The target was MerR from Enterococcus faecalis, with this sequence: MTTRTNPYDPKNSNLIKIGSNLKRLRNKKKLSIETFSEKVSLSSKSISNYERGLNLISIESIIRIHESGLFEEYNLLDLFQILIIDVFDSSEK

The starting binder was a nanobody, numbered here sequentially along its chain: EVQLVESGGGLVQAGGSLRLSCVASGITSDLQLVAWYRQPPGNERDWVATIFDGFTFYADSVKGRFTVSRDNAKNTLYLQMNSLEPEDTATYYCWDFVRNIWGQGTLVTVSS

Predicted starting complex, target first:
């Protein structure tokens, strides 16, 4: 079941989970998609598509979020962990 | 349609090195996000390393010892494992995150 793509592959589920994590980060700052997009220097369309699981967030986008200063409590690796790795590694570590 | 095949596992003495390969077939475009995971016998699967848009990320337990690289001409990712320890014993998998496709794994056994 995990060795190849099939028509019921939950690929959107993985992207949806990443999008949910991004939305959670944005909501922690209480920002609309439009305001968040301006602050991180990305288009509102890009942020919306990421949050809806339609596109995989790029490393360039993660870097822009980091450089925006909105999340001073996190370094770049922290953001990568929160957005990507935590989707697939929920065990305590 | 996409398949990932790991190879290069085997038995190695502590302190030794191995290089694992992950060959992708059925791909007509770049793999955007590929990770190496490992599952020690009787344990949960652990993240090891990721290559994402040409950037590499490593779990703390392997940082400085393991290196991920890519050969785009061969559609192959590599995991170079140095200074191996018995705790590195596991089945190693590569994973295409976007397509949610796992390889079948390659066993690495590190003896003390």
């Amino acid at each position: 079941m995990t060795t190849r793509t099939n028509p019921y592959d939950p690929k959107n589920s993985n992207l949806i989970k990443i999008g949910s994590n991004l939305k959670r980060l944005r909501n922690k700052k209480k920002l609309s998609i439009e305001t968040f997009s301006e602050k991180v220097s990305l288009s509102s369309k890009s942020i919306s598509n990421y949050e809806r699981g339609l596109n995989l967030i790029s490393i360039e986008s993660i870097i822009r979020i980091h450089e925006s200063g909105l999340f001073e409590e996190y370094n770049l690796l922290d953001l990568f962990q929160i957005l990507i790795i935590d989707v697939f590694d929920s065990s305590e570590k | 349609e996409v398949q990932l095949v790991e190879s290069g596992g085997g038995l190695v003495q502590a302190g030794g090195s191995l290089r694992l390969s992950c060959v992708a077939s059925g791909i007509t475009s770049d793999l955007q996000l590929v990770a190496w995971y490992r599952q020690p016998p009787g344990n949960e699967r652990d993240w090891v390393a990721t290559i994402f848009d040409g950037f590499t990320f490593y779990a703390d337990s392997v940082k400085g010892r393991f290196t991920v690289s890519r050969d785009n001409a061969k559609n192959t990712l590599y995991l170079q494992m140095n200074s191996l320890e018995p705790e590195d014993t596991a089945t190693y998998y590569c994973w295409d995150f976007v397509r949610n496709i796992w390889g079948q794994g390659t066993l690495v056994t590190v003896s003390s």

Nothing was measured: the structures and all the effects on binding came from computational prediction.

The first variant combined four binder mutations: D to E at position 53 and F to Y at 57 in CDR2, with W to L at 95 and F to D at 97 in CDR3. What they produced was weaker predicted binding. Neither the starting design nor the variant could be placed reliably on the target, so no contact explained the loss, and no single mutation could be blamed.

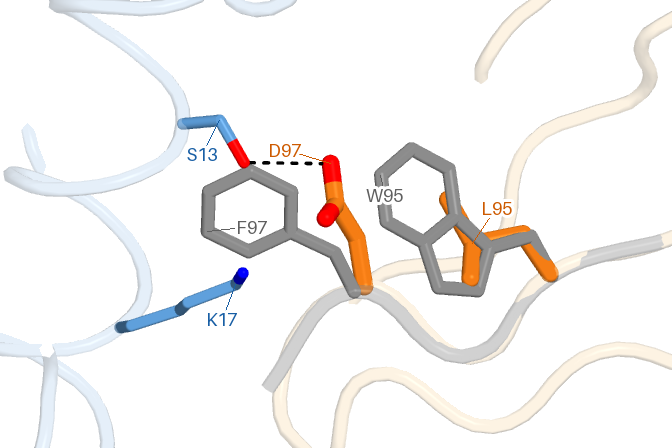
F to D at 97 and W to L at 95 near target S13 and K17, with the old binder laid onto the new pose, old side chains gray, new ones orange and target residues blue. Each close-up shows one of several predicted models, with close polar atoms joined by dashes; the description keeps to bonds found in a majority of the models.

Given L to I at position 33 in CDR1, along with F to G at 52, D to I at 53 and F to Y at 55 in CDR2, the binder was expected to bind worse. Its placement was again uncertain, and the four effects could not be separated.

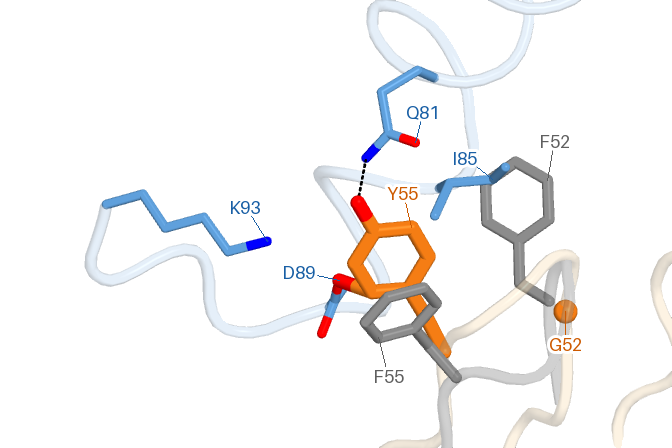
F to Y at 55 and F to G at 52 near target Q81, I85, D89 and K93, with the old binder laid onto the new pose.

T to D at position 50, in CDR2, rendered the binder less potent than the baseline, still the starting design, in the prediction. A small neutral side chain had become an acid, but there was no dependable pose to show why that hurt.

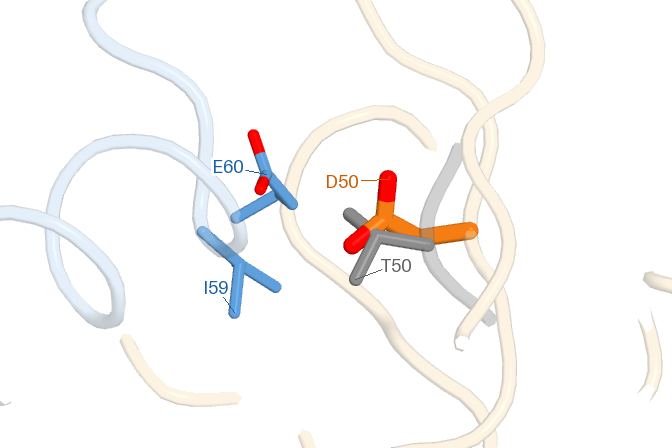
T to D at 50 near target I59 and E60, with the old binder laid onto the new pose.

The computed effect of R to H at position 99, in CDR3, was about neutral. The histidine only grazed target N12, and the baseline kept its arginine.

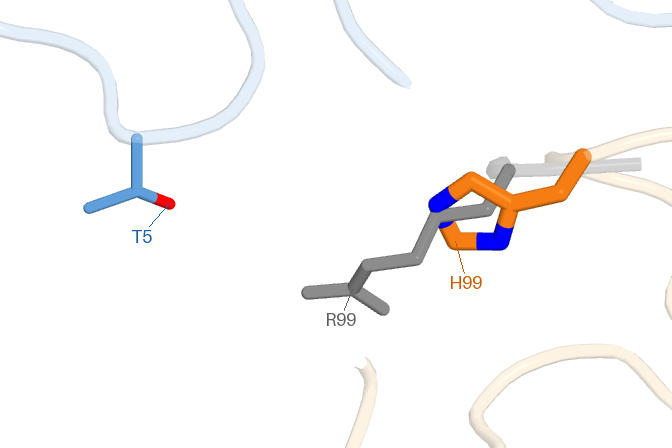
R to H at 99, with target T5.

What F to D at position 52, in CDR2, produced was weaker modelled binding. An aromatic ring had given way to a short, charged group, though the complex remained too uncertain to identify a lost contact.

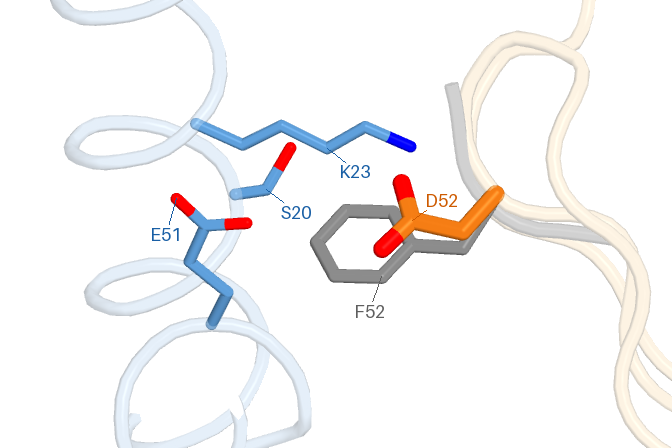
F to D at 52 near target S20, K23 and E51, with the old binder laid onto the new pose.

With L to K at position 33, in CDR1, the binder was predicted to bind worse. Lysine is costly to bury without a polar partner, but the unsettled pose left that explanation a guess.

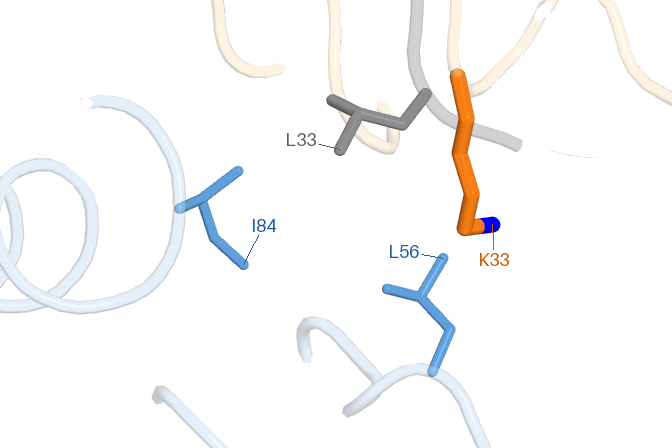
L to K at 33, with target L56 and I84.

I to A at position 101, in CDR3, left the binder about as potent as the baseline in the model. Trimming this side chain did not help it find a definite position on the target, and the isoleucine stayed.

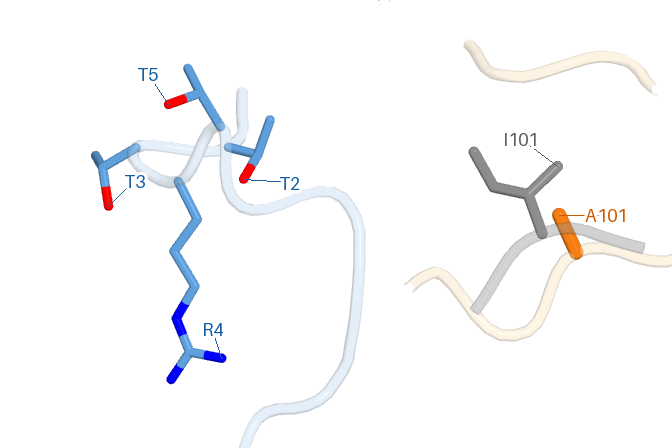
I to A at 101, with target T2, T3, R4 and T5.

The predicted effect of F to R at position 52 was a reduction in binding, again without a trustworthy pose. Both charges had now done worse than phenylalanine here, which suggested that the position needed a nonpolar or aromatic side chain.

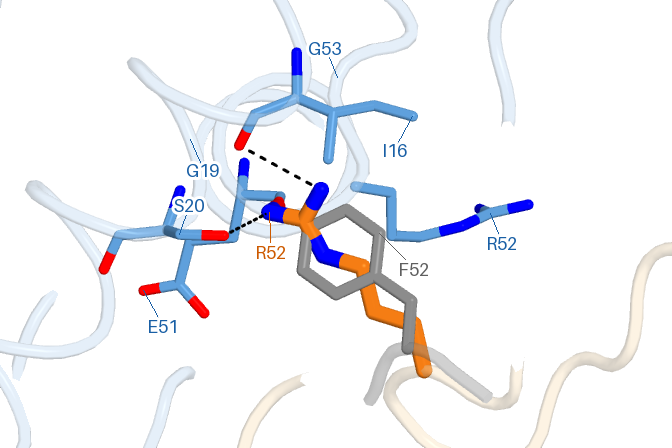
F to R at 52 near target I16, G19, S20, E51, R52 and G53, with the old binder laid onto the new pose.

What Q to I at position 32, in CDR1, produced was essentially unaltered predicted binding. The isoleucine made no consistent contact with the target, so its extra hydrophobicity apparently went unused. It was not kept.

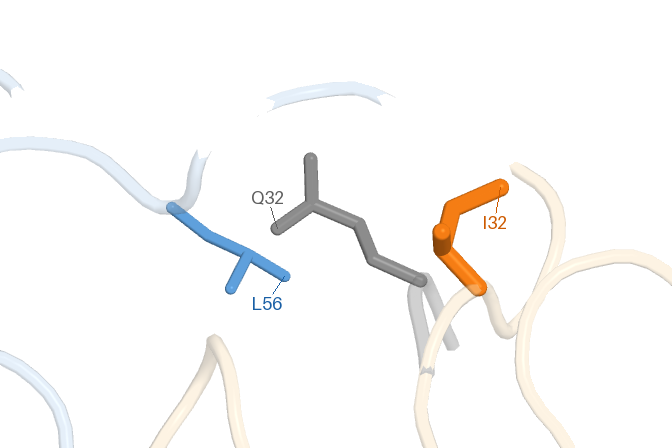
Q to I at 32, with target L56.

Given D to G at position 53, in CDR2, the binder was expected to bind better, and this variant became the baseline. The binder now had a recognizable pose, although G53 itself only brushed target I59. The benefit was therefore probably indirect: glycine removed a charge beside a hydrophobic residue, and it may also have let the loop turn more freely. Glutamate and isoleucine had been tried here only alongside other mutations, so they could not distinguish these explanations.

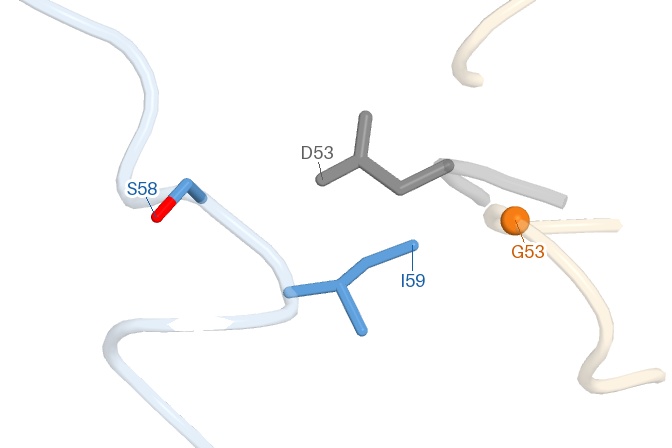
D to G at 53, with target S58 and I59.

F to M at position 97, in CDR3, made the binder more potent in the prediction, and was carried forward. The phenylalanine had lain against target N14, L15, I18, L56 and F88. Methionine instead rested on target I84 and V87, and its backbone formed a hydrogen bond to N14.

The whole pose shifted as well. Binder L33 and A35 left target F88, and binder Y37 lost its hydrogen bond to that residue's backbone. In exchange, binder Y37 and R45 settled against F88, while binder T50 reached target F80. The gain may have owed as much to this reseating as to the flexible methionine itself.

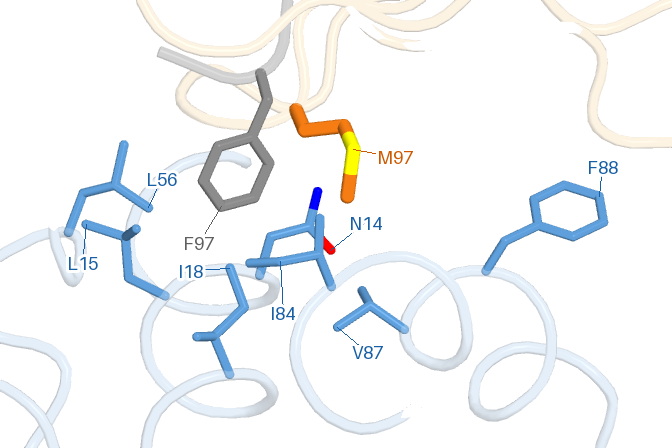
F to M at 97, with target N14, L15, I18, L56, I84, V87 and F88.

The computed effect of G to W at position 54, in CDR2, was a large reduction in binding. The glycine had made no lasting target contact, yet with tryptophan the binder no longer docked convincingly. The contacts offered no explanation; perhaps this particular pose could not accommodate the bulk or a stiffer loop. The mutation was dropped.

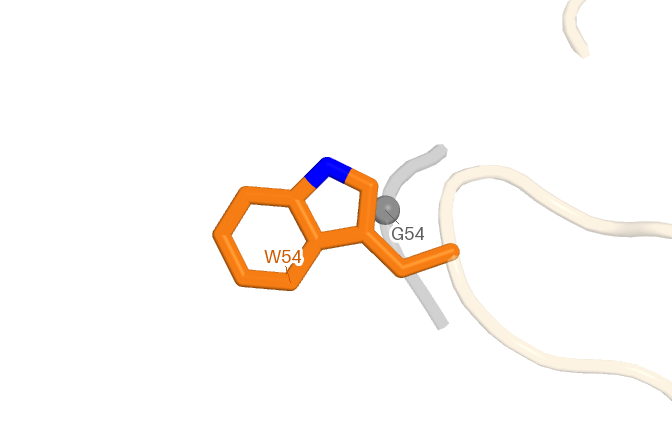
G to W at 54, with no target residue close enough to be drawn.

What F to H at position 57, in CDR2, produced was far weaker predicted binding, so the baseline stood. The phenylalanine had nestled against target I59, L77 and F80, and with histidine the defined pose disappeared. A smaller, more polar ring was probably a poor partner for such a greasy patch.

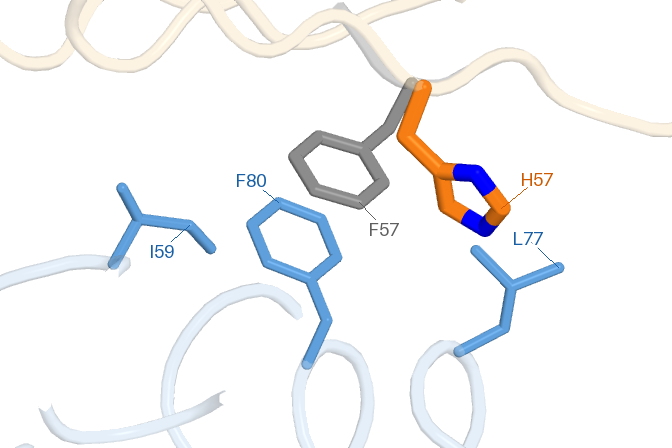
F to H at 57 with target I59, L77 and F80, the variant laid onto the earlier design's pose.

Given Q to E at position 32, T to V at 50, G to W at 54 and M back to F at 97, the binder was predicted to bind better, and all four entered the baseline. E32 leaned on target L56, which the glutamine had hardly reached. Valine, shaped like threonine but without its hydroxyl, exchanged target F80 for I85 and F88. W54 found target I59. F97 gave up the hydrogen bond to target N14 and the contact with I84, but covered N14, L15, I18, V87 and F88.

The pose moved again, bringing binder L33, A35 and W47 onto target F88. Binder R45 left that residue, while binder F52 and F57 lost target L56 and L77, respectively. No mutation could take the credit alone. Notably, the tryptophan that had been so damaging by itself was now accommodated, and the earlier swap at 97 had been undone, so both positions seemed to depend on their surroundings.

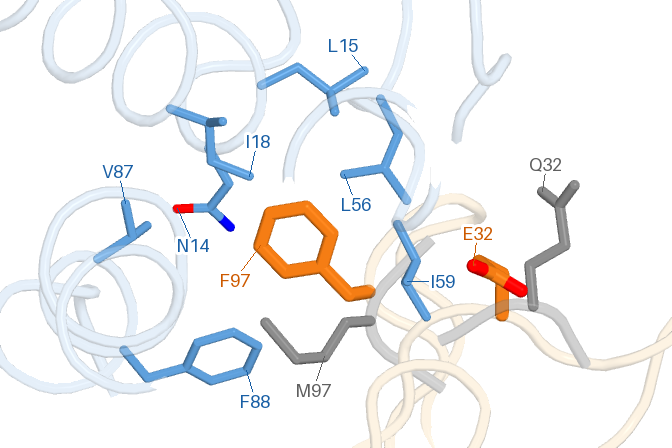
M to F at 97 and Q to E at 32, with target N14, L15, I18, L56, I59, V87 and F88.

L to A at position 33 rendered the binder far less potent than the baseline in the model, and was discarded. The leucine had sat among target L56, I84 and F88, whereas the alanine variant had no reliable placement. A methyl group was presumably too short to fill that hydrophobic space.

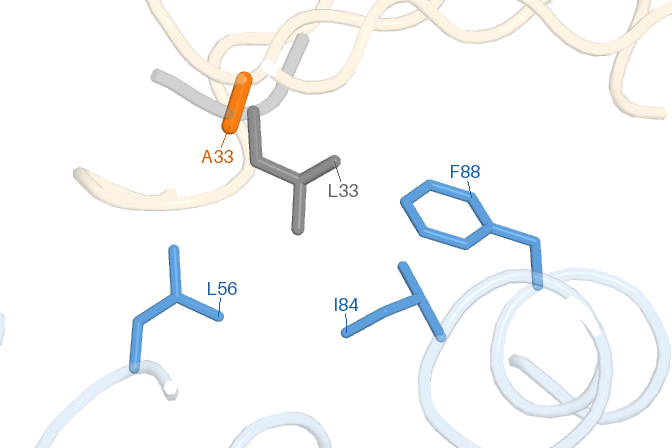
L to A at 33 with target L56, I84 and F88, the variant laid onto the earlier design's pose.

The predicted effect of L to F at position 33 was a large reduction in binding, and leucine was retained. Phenylalanine was hydrophobic enough for target L56, I84 and F88, yet the pose again became uncertain, possibly because the rigid ring did not fit between them. Together with alanine and lysine, this pointed to a need for both nonpolar character and a particular size and shape.

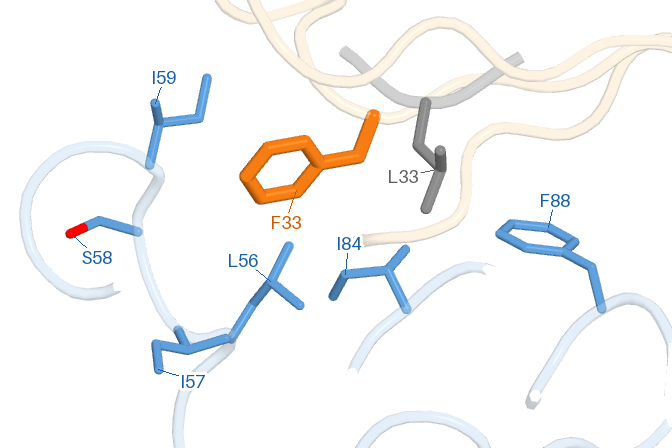
L to F at 33, with target L56, I57, S58, I59, I84 and F88.

What F to Y at position 97 produced was tighter predicted binding, and the mutation was kept. Tyrosine preserved the ring's contacts with target N14, I18, V87 and F88, though not L15. It added hydrogen bonding to N14, involving both its own backbone and that of the target residue. Elsewhere, binder Y37 regained its hydrogen bond to the backbone of target F88, binder F52 returned to target L56, and binder W95 met target S91. Tyrosine seemed to combine the aromatic packing of phenylalanine with the polar anchoring seen in the methionine variant.

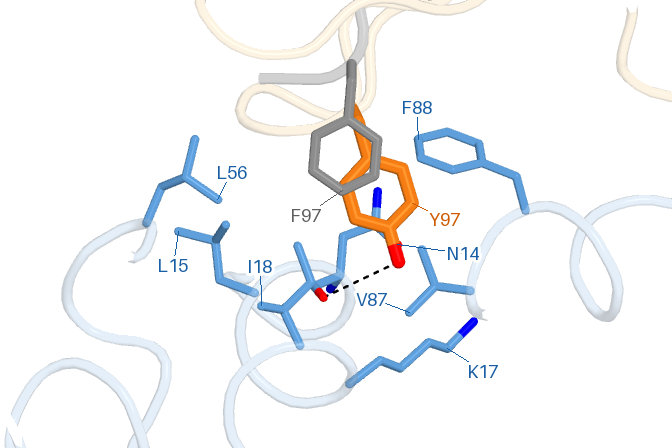
F to Y at 97, with target N14, L15, K17, I18, L56, V87 and F88.

That variant was the best overall, with a confidently modelled interface and far better predicted binding than the start. It carried Q to E at 32, T to V at 50, D to G at 53, G to W at 54 and F to Y at 97: EVQLVESGGGLVQAGGSLRLSCVASGITSDLELVAWYRQPPGNERDWVAVIFGWFTFYADSVKGRFTVSRDNAKNTLYLQMNSLEPEDTATYYCWDYVRNIWGQGTLVTVSS

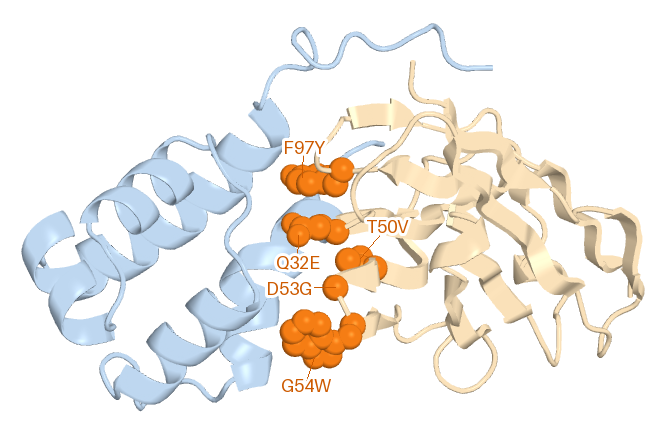
The whole final complex, with the target pale blue, the binder pale orange and the side chains that differ from the start as orange spheres.

Taken together, the predictions favored a closely fitted hydrophobic face centered on target F88, which was surrounded by binder L33, A35, Y37, W47, V50, W95 and Y97. Position 33 needed the medium-sized aliphatic side chain of leucine. Binder F52, F55 and F57 covered the neighboring target surface formed by L56, I59, I62, F80, I84 and I85, and phenylalanine beat each single substitution tried at 52 and 57. Position 97 did best with tyrosine, which could both pack and hydrogen bond at target N14, while glycine was favored over aspartate at 53.

Polar contacts completed the modelled interface, although their importance went untested: binder E1 formed a salt bridge with target R4, and binder Y37 and W47 hydrogen bonded to target S91 and D89, respectively. The predictions argued against a charge at 33, 50 or 52, a polar ring at 57, and shrinking or enlarging the leucine at 33. Tryptophan at 54 was favored only in company with the changes at 32, 50 and 97, and was best avoided on its own.